# Mutating an antibody Fv against a DUF4258 protein

A tryptophan on a helix, with charged residues close by, was the landmark of the site on this target, a bacterial DUF4258 domain-containing protein. All structures and outcomes here were computed, so each verdict reflects a prediction rather than an assay.

Target sequence: MKLIYRKHAIIRMFERGIRDEDIRWVLSSGEIISDYPNDSPYPSRLILGWVDKNPIHVLTAQAEDDQMIVITAYRPDSKLWESDFKRKRP

Starting Fv: VH: QVQLVQSGAEVKKPGASVKVSCKAFGYTDKFYLIHWVRQAPGQGLEWVGWISFYRDETRYAQKFQGRVTMTRDTSISTAYMELSRLRSDDTAVYYCARNKTFDPNILGSWGQGTMVTVSS VL: DIQMTQSPSSVSASVGDRVTIACQASQYISNYLNWYQQRPGKAPQLLIYATSNLQSGVPSRFSGSGSGTDFTLTINSLQPEDFATYYCQQKYNGAVTFGGGTKLEIK

Modelled complex:
């Protein structure tokens, strides 16, 4: 499985201090919290993972040729997400 | 490819504990999980849980909470599953399996299995 | 937990036949459905992941389809080495769960 970062994802990771190692950990151990089967060109999903008790969200899609695309990554805002970071606050 | 080699068969009495090992050979990155899955004679597959090598984190199926402990030794690439207070219905082949890279949900490589027999 | 129901529990078929095995989830699992092959006396092996993606080394006569709750494994032009038990498995939310298995017997 080859990991391909979109430009936007790289920029957000730099701005938020999210390392490649953190992304690989989230993708290898995280939990799917949202599913977007109609996304184009590939279905996408939002993954929640934790690095040193800090939540990280990764939006990813499986592409052809054993590739996984990192569309974006961010540190979810506790004002927008419930305390488990799985559901948005009302 | 990655190979998973498990410890040998065990015979135990009810009330005892068993500790099964699973050693990884070949190229392995540090971000993988080792799942444990058991199969009673003539029955289907039952997930026990997983342990992460990277962060020493675990997740257990609810059925095994309080009876199972998973540990690892990263220096020898070995995972362990210990099941306590054994009963006759714990008799099964216990498999370890490594997840497919970047997907914790896909059990890509499997060990050969360890038969655990619990009898009086 | 998400219950996985496989059907049939066993099937007999001849070399060259097309065989279809069904798997139904008790709730929506998108496409997070995997298939494993277990030959007698051997460990399971990954066959198909994410509904339709063949694992490396798996012959093209195997295919998977479905979405949501209903999934199918198809073996075209059955070969003698396909004698095995097949399990579906989901991990969408919660614990990993497996179907009860389908034993394929070759006449």
């Amino acid at each position: 499985m080859k990991l391909i970062y979109r430009k936007h994802a790289i920029i957000r990771m730099f701005e938020r201090g999210i390392r490649d190692e953190d992304i690989r950990w989230v993708l290898s151990s995280g939990e799917i919290i949202s599913d977007y089967p109609n996304d184009s060109p590939y279905p996408s999903r939002l993954i929640l993972g934790w690095v040193d008790k800090n939540p990280i969200h990764v939006l990813t899609a499986q592409a052809e040729d054993d590739q996984m695309i990192v569309i974006t990554a961010y540190r979810p805002d506790s004002k927008l997400w419930e305390s488990d970071f799985k559901r948005k606050r009302p | 490819q990655v190979q998973l080699v498990q410890s040998g068969a065990e015979v135990k009495k009810p009330g005892a504990s068993v500790k099964v090992s699973c050693k990884a050979f070949g190229y392995t990155d540090k971000f993988y999980l080792i799942h444990w899955v058991r199969q009673a004679p003539g029955q289907g597959l039952e997930w026990v849980g997983w342990i992460s090598f990277y962060r020493d984190e675990t997740r257990y199926a609810q059925k095994f909470q309080g009876r199972v402990t998973m540990t690892r030794d990263t220096s020898i690439s070995t995972a362990y599953m210990e099941l306590s207070r054994l009963r006759s219905d714990d008799t099964a082949v216990y498999y370890c399996a490594r997840n497919k890279t970047f997907d914790p949900n896909i059990l890509g490589s499997w060990g050969q299995g360890t038969m655990v027999t619990v009898s009086s | 937990d998400i219950q996985m129901t496989q059907s049939p529990s066993s099937v007999s078929a001849s070399v060259g036949d097309r065989v279809t095995i069904a798997c139904q989830a008790s709730q929506y699992i998108s496409n997070y459905l995997n298939w494993y092959q277990q030959r007698p006396g051997k460990a399971p092996q990954l066959l198909i992941y994410a509904t339709s993606n063949l694992q490396s080394g798996v012959p093209s006569r195997f295919s998977g389809s479905g979405s949501g709750t209903d999934f199918t494994l198809t073996i075209n032009s059955l070969q003698p080495e396909d004698f095995a038990t097949y399990y579906c498995q989901q991990k969408y939310n919660g614990a990993v769960t497996f179907g009860g298995g389908t034993k394929l017997e070759i006449k």

Binder residues are marked HC (heavy chain) or LC (light chain), and unmarked residues belong to the target. Numbering is sequential along each chain. Each variant was compared with the parent sequence, the best design up to that point.

## 1. HC Y32F and HC D103N

HC Tyr32 in CDR-H1 had no stable target contact, while HC Asp103 in CDR-H3 grazed Leu27 and Arg45. According to the structural model, the pair increased binding, and both mutations were kept.

HC Phe32 still made no lasting contact, and HC Asn103 brushed Met1, Leu27, Gln62 and Met68. A neutral amide may suit these largely nonpolar surroundings better than a carboxylate, but neither mutation was tested alone.

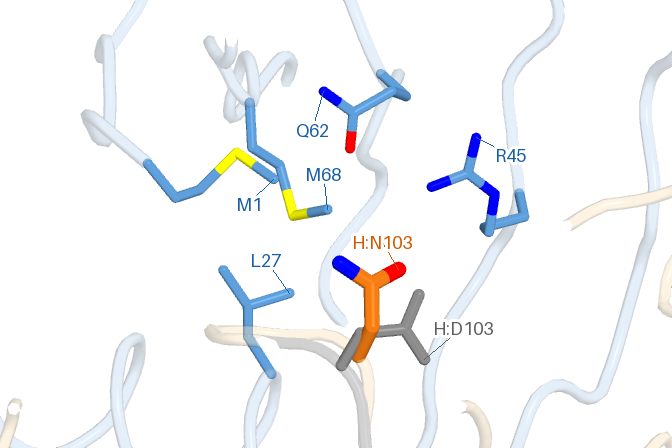
HC D103N, with the old side chain gray, the new one orange, and target Met1, Leu27, Arg45, Gln62 and Met68 blue. Only one of the repeated predictions is pictured each time, with dashes for its possible hydrogen bonds; the description keeps to bonds found in a majority of the models.

## 2. HC F31Y

HC Phe31 in CDR-H1 lay against Glu21, Arg24 and Trp25. Compared with the parent sequence, tyrosine produced equivalent predicted binding and was not adopted. Its ring met the same residues, so the hydroxyl apparently added little.

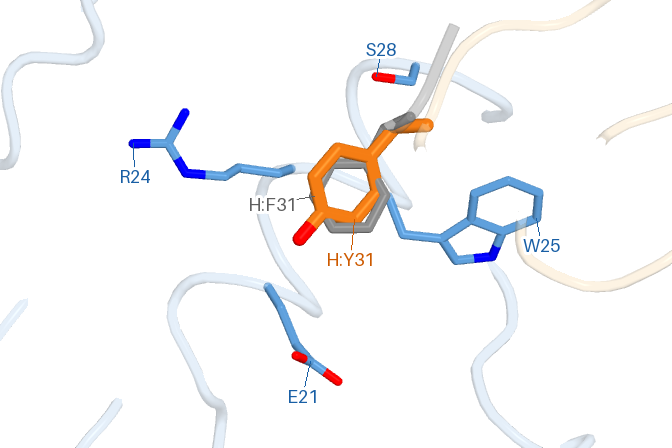
HC F31Y with target Glu21, Arg24, Trp25 and Ser28.

## 3. HC R55I and HC F102T

HC Arg55 in CDR-H2 rested on Trp25 and formed a salt bridge with Asp52. HC Phe102 in CDR-H3 nestled among Met1, Leu3, Arg24, Leu27 and Met68. Against the parent sequence, this variant was predicted to bind far more weakly and was dropped.

It could not be placed reliably on the target. Removing either the charge or the large ring could have been responsible.

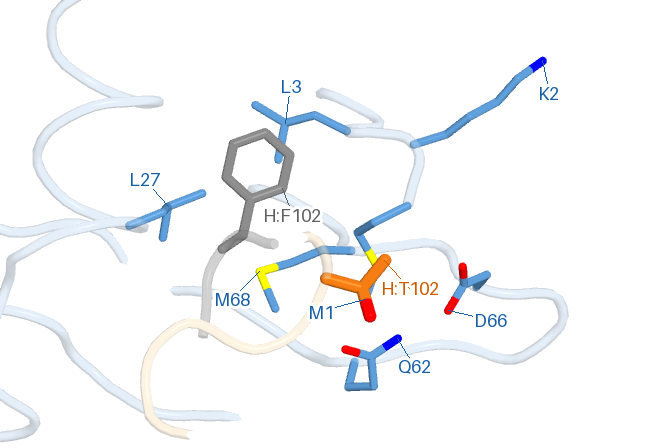
HC F102T, overlaid on the earlier pose, with target residues including Met1, Leu3, Leu27 and Met68.

## 4. LC Y92T

LC Tyr92 in CDR-L3 leaned on Ile32. In the model, threonine left binding unaffected, so tyrosine stayed.

LC Thr92 only skimmed Glu31, while the backbone of LC Asn93 gained a hydrogen bond to that residue and CDR-H3 contacts shifted. These gains and losses may have balanced.

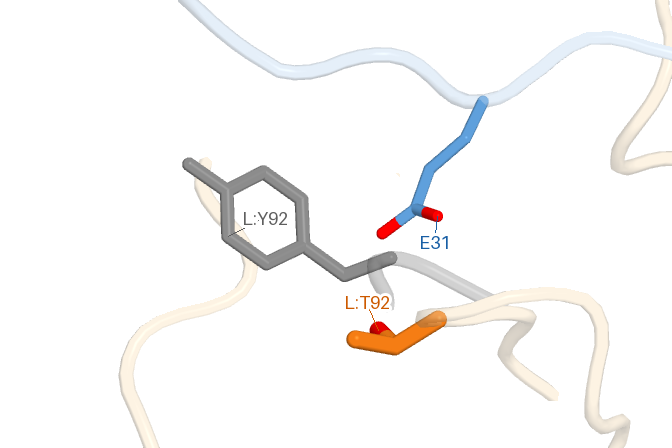
LC Y92T with target Glu31, the old binder overlaid on the new pose.

## 5. HC F102S

This mutation changed only HC Phe102, the ring among Met1, Leu3, Arg24, Leu27 and Met68. Relative to the parent sequence, it produced much looser predicted binding and was rejected. No dependable binding geometry emerged, probably because a small polar side chain could not cover this mostly hydrophobic patch.

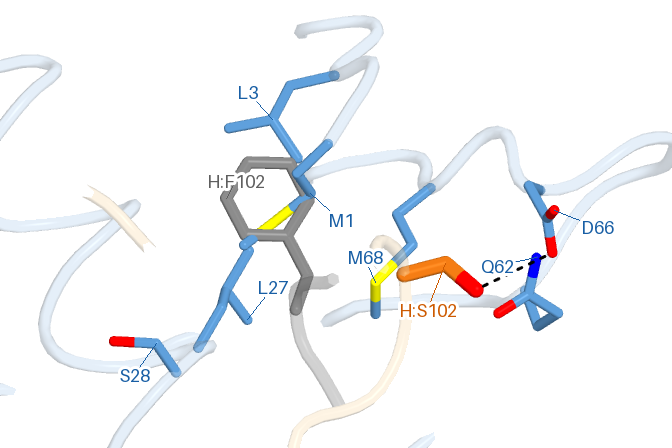
HC F102S with target residues including Met1, Leu3, Leu27 and Met68.

## 6. HC D29E and HC F31I

In CDR-H1, HC Asp29 had no consistent partner, and HC Phe31 touched Glu21, Arg24 and Trp25. The variant and the parent sequence were predicted to bind about equally, and neither mutation was kept.

HC Glu29 formed a salt bridge with Arg24. HC Ile31 retained the ring's neighbours and made a backbone hydrogen bond to Ser28, suggesting that aliphatic bulk could serve here, at least alongside HC Glu29.

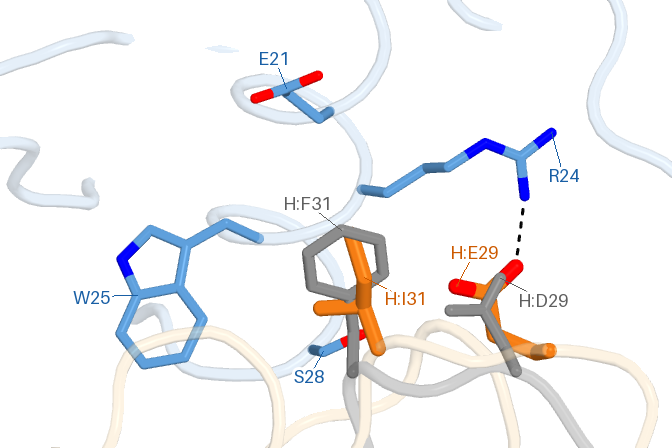
HC F31I and HC D29E with target Glu21, Arg24, Trp25 and Ser28.

## 7. HC S52G

HC Ser52 in CDR-H2 sat against Trp25. According to the structural model, glycine increased binding, and it joined the parent sequence.

HC Gly52 hardly reached Trp25, and the backbone of HC Phe31 gained a hydrogen bond to Ser28. Removing the side chain may have let the loops settle more comfortably around the bulky indole.

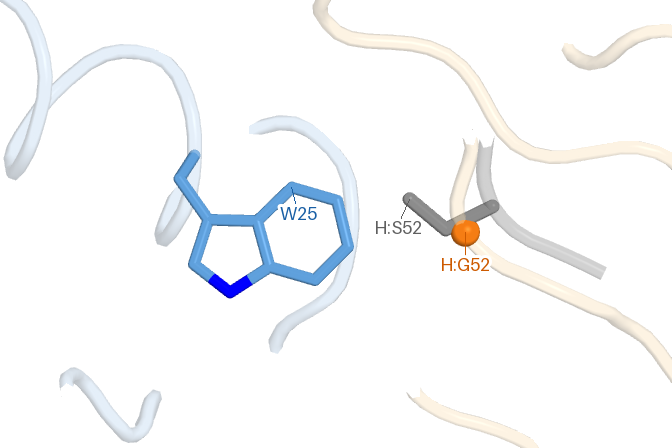
HC S52G with target Trp25.

## 8. HC W50N, HC F102E and HC P104N

HC Trp50 in CDR-H2 grazed Ser29. In CDR-H3, HC Phe102 covered the hydrophobic patch and HC Pro104 lay against Ser28 and Ser29. Together the mutations produced far looser computed binding than the parent sequence and were discarded.

HC Asn50 had no stable contact, and HC Asn104 hydrogen-bonded to the backbone of Ser28 and Gly30. HC Glu102 formed a salt bridge with Arg24 but lost Met1 and Met68. The new polar bonds apparently could not repay the lost packing.

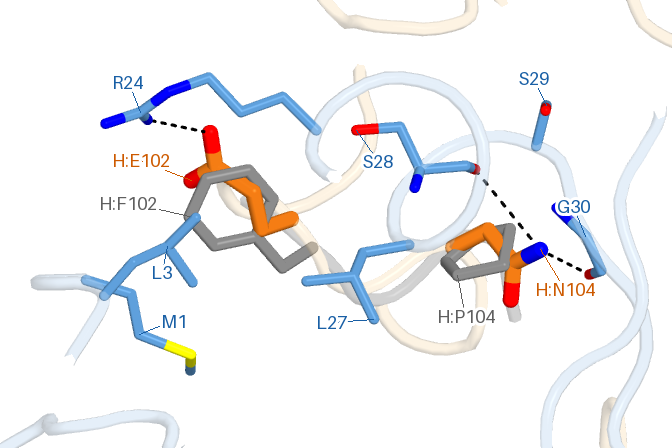
HC F102E and HC P104N with target Met1, Leu3, Arg24 and Leu27 through Gly30.

## 9. HC F31Y and HC R55I

HC Phe31 now touched Glu21 and Arg24 and bonded to Ser28 through its backbone. HC Arg55 met Trp25 and Asp52, close to the like charge of Arg19. Versus the parent sequence, the variant was expected to bind much more weakly and was set aside.

HC Tyr31 preserved its position's contacts, whereas HC Ile55 kept only Trp25. Since HC F31Y alone had been neutral in an earlier parent sequence, the lost Asp52 salt bridge was the likelier cause.

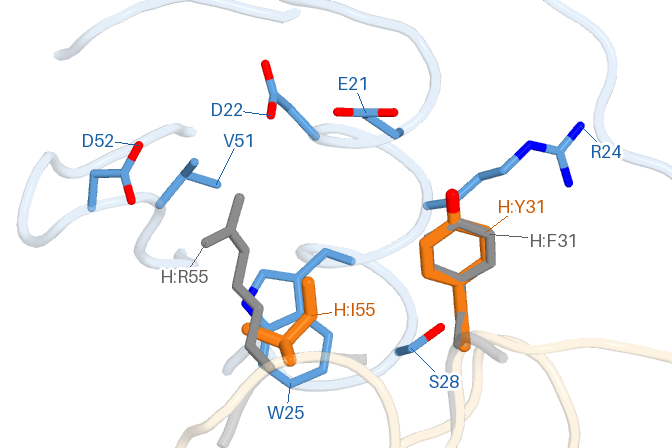
HC F31Y and HC R55I with target residues including Glu21, Arg24, Trp25 and Asp52.

## 10. HC F102W, HC N105P and LC Y32Q

HC Phe102 occupied its patch, and nearby HC Asn105 brushed Ile32. LC Tyr32 in CDR-L1 contacted Ile32, Asp35 and Arg45, with a hydrogen bond to Asp35. The model indicated decreased binding, and the parent sequence stood.

HC Trp102 lost Leu3 and Met68, HC Pro105 had no lasting partner, and LC Gln32 kept only Ile32. The larger ring may have fitted less well, but its effect could not be separated from the others.

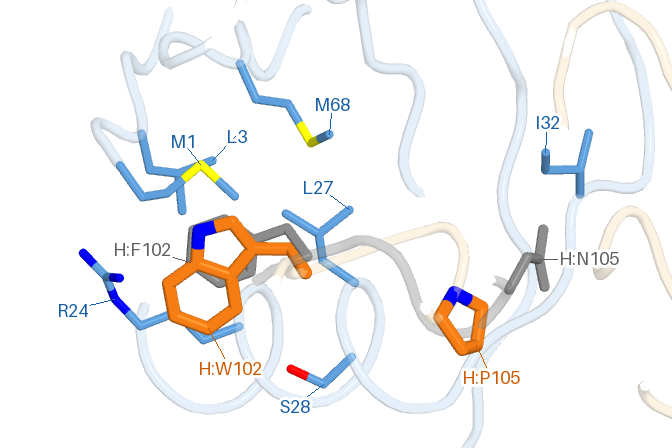
HC F102W and HC N105P with target residues including Met1, Leu3, Leu27, Ile32 and Met68.

## 11. LC Y92R

LC Tyr92 by now made only glancing contact with Ile32. Compared with the parent sequence, arginine gave equivalent modelled binding and was not taken up. It formed a salt bridge with Asp35 while LC Ser30 lost its hydrogen bond there, plausibly an even trade.

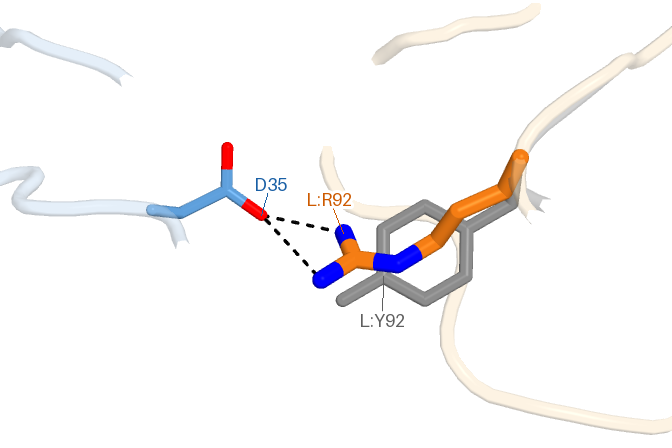
LC Y92R with target Asp35.

## 12. HC R55F

HC Arg55 lay across Trp25, near Arg19, and paired with Asp52. Set against the parent sequence, the variant was predicted to bind far more weakly and was rejected.

HC Phe55 contacted Trp25 and Val51 but could not form the salt bridge. As with isoleucine, hydrophobic contact seemed a poor substitute for pairing with Asp52.

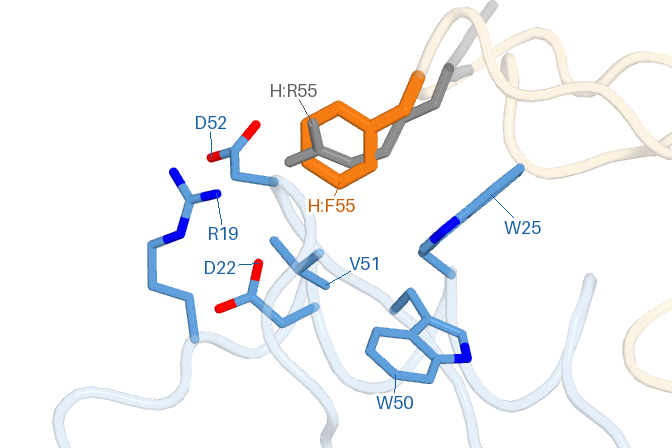
HC R55F with target residues including Arg19, Trp25, Val51 and Asp52.

## 13. HC F31S

HC Phe31 rested against Glu21 and Arg24, its backbone bonded to Ser28. According to the structural model, serine decreased binding, so phenylalanine remained.

HC Ser31 kept Arg24 and Ser28 but lost Glu21. HC Tyr54 lost its hydrogen bond to Glu21 and its contact with Trp25, and HC Arg55 switched from Asp52 to Asp22. Bulk at HC position 31 probably helped hold the neighbouring loop in place.

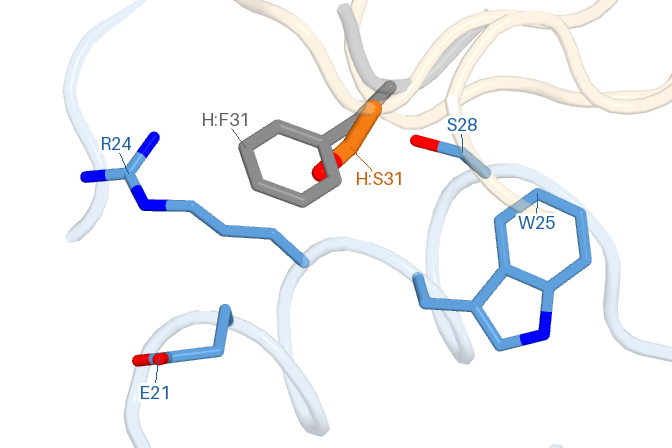
HC F31S with target Glu21, Arg24, Trp25 and Ser28.

## 14. HC F31Y and HC G52I

HC Phe31 contacted Glu21, Arg24 and Ser28, while HC Gly52 just reached Trp25. The pair produced much looser predicted binding than the parent sequence and was dropped.

The variant's placement on the target was uncertain. With tyrosine tolerated earlier, crowding of Trp25 by the branched isoleucine was the likelier explanation, consistent with glycine having outperformed serine.

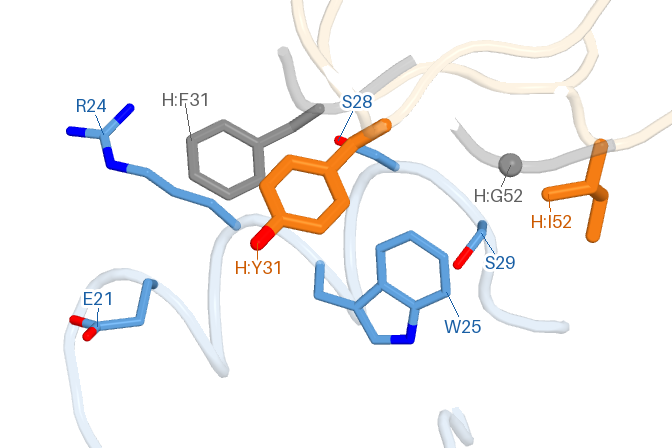
HC F31Y and HC G52I with target Glu21, Arg24, Trp25, Ser28 and Ser29.

## 15. HC F102E

HC Phe102 still touched Met1, Leu3, Arg24, Leu27 and Met68. Versus the parent sequence, the glutamate variant was computed to bind far more weakly and was discarded.

HC Glu102 formed a salt bridge with Arg24 and retained Leu27, but lost Met1, Leu3 and Met68. An ion pair apparently could not compensate for uncovering these nonpolar side chains.

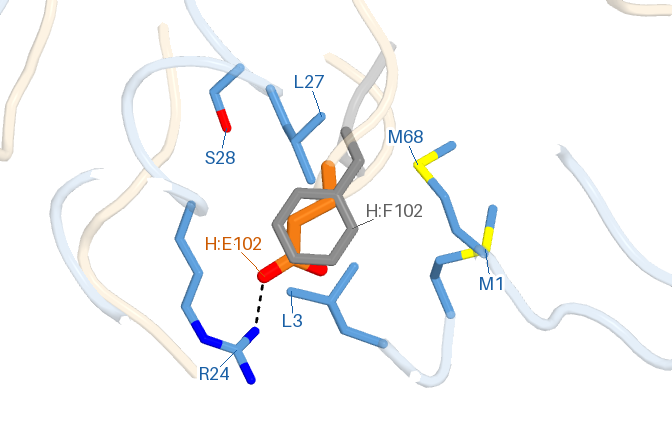
HC F102E with target Met1, Leu3, Arg24, Leu27, Ser28 and Met68.

## 16. HC K100G, LC Y32R and LC Y92R

HC Lys100 in CDR-H3 had no stable contact. LC Tyr32 touched Ile32 and Arg45 and hydrogen-bonded to Asp35, and LC Tyr92 grazed Ile32. In the model, the combination increased binding, and all three mutations were carried forward.

LC Arg32 formed a salt bridge with Asp35, lay against Ile32 and hydrogen-bonded to its backbone. LC Arg92 brushed Glu31. HC Gly100 had no partner, but adjacent HC Asn99 gained a hydrogen bond to Ser28. Positive charge may have suited this acidic strand, and glycine may have relaxed CDR-H3. Only LC Y92R had been tested alone, without predicted benefit, so no single mutation could be credited.

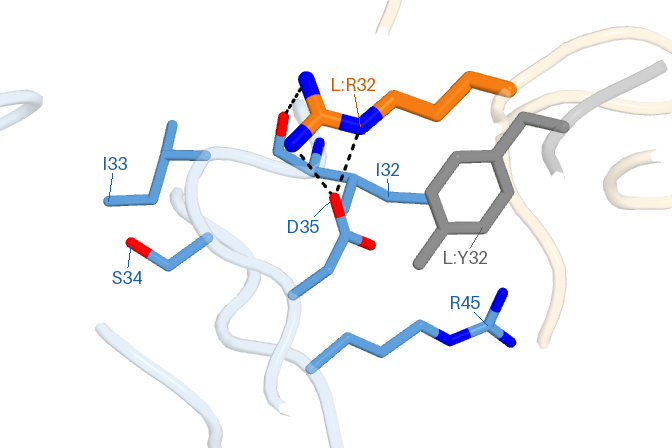
LC Y32R with target Ile32, Ile33, Ser34, Asp35 and Arg45.

## 17. HC D29S, HC N99D and LC S30F

HC Asp29 now formed a salt bridge with Arg24, HC Asn99 hydrogen-bonded to Ser28, and LC Ser30 in CDR-L1 hydrogen-bonded to Asp35. Compared with the parent sequence, the mutations produced far looser predicted binding and were not kept.

HC Ser29 lost contact, HC Asp99 only skimmed Ser28, and LC Phe30 rested against Asp35. HC Phe102 also lost Leu27 and Met68. Removing these polar links together probably unsettled the wider interface.

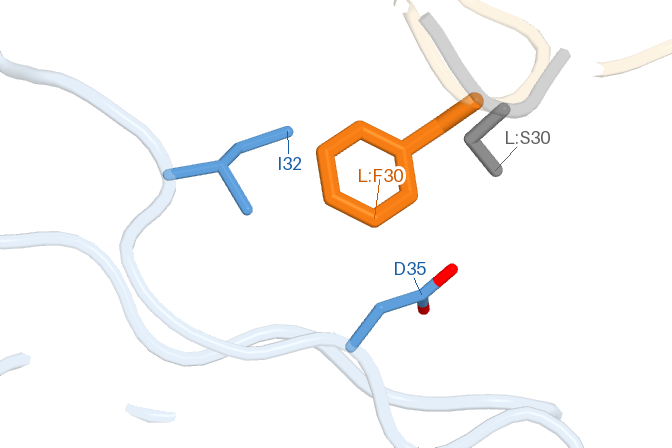
LC S30F with target Ile32 and Asp35, the old binder overlaid on the new pose.

## The resulting design

Variant 16 was the best overall, with a confidently modelled interface and far better predicted binding than the starting Fv. It carried HC Y32F, HC S52G, HC K100G, HC D103N, LC Y32R and LC Y92R.

Final Fv: VH: QVQLVQSGAEVKKPGASVKVSCKAFGYTDKFFLIHWVRQAPGQGLEWVGWIGFYRDETRYAQKFQGRVTMTRDTSISTAYMELSRLRSDDTAVYYCARNGTFNPNILGSWGQGTMVTVSS VL: DIQMTQSPSSVSASVGDRVTIACQASQYISNRLNWYQQRPGKAPQLLIYATSNLQSGVPSRFSGSGSGTDFTLTINSLQPEDFATYYCQQKRNGAVTFGGGTKLEIK

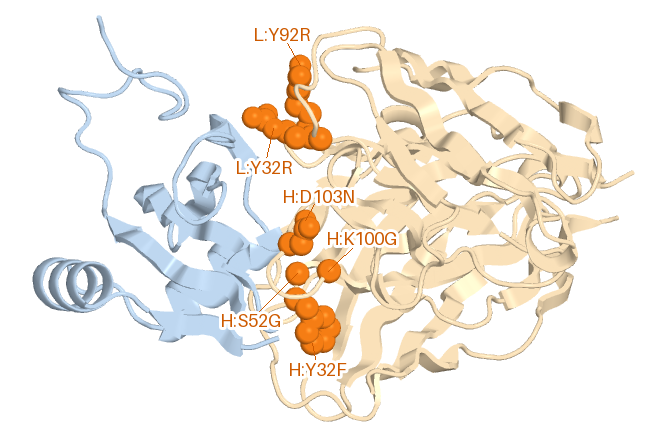
The final complex, with the target pale blue, the binder pale orange and side chains that differ from the start as orange spheres.

## What this target wants from a binder

The predictions favored two anchors present from the start: phenylalanine at HC position 102, against Met1, Leu3, Leu27 and Met68, and arginine at HC position 55, lying on Trp25 and paired with Asp52. Near Trp25, they preferred glycine at HC position 52 and a bulky side chain at HC position 31.

Less certainly, because the mutations came in groups, they favored neutral asparagine at HC position 103, arginine at LC position 32 facing Asp35, and intact polar links from HC Asp29, HC Asn99 and LC Ser30. LC position 92 tolerated tyrosine, threonine and arginine alike.

The predictions argued against small polar or acidic residues at HC position 102, hydrophobic replacements for HC Arg55, serine at HC position 31 and, probably, any bulky side chain at HC position 52.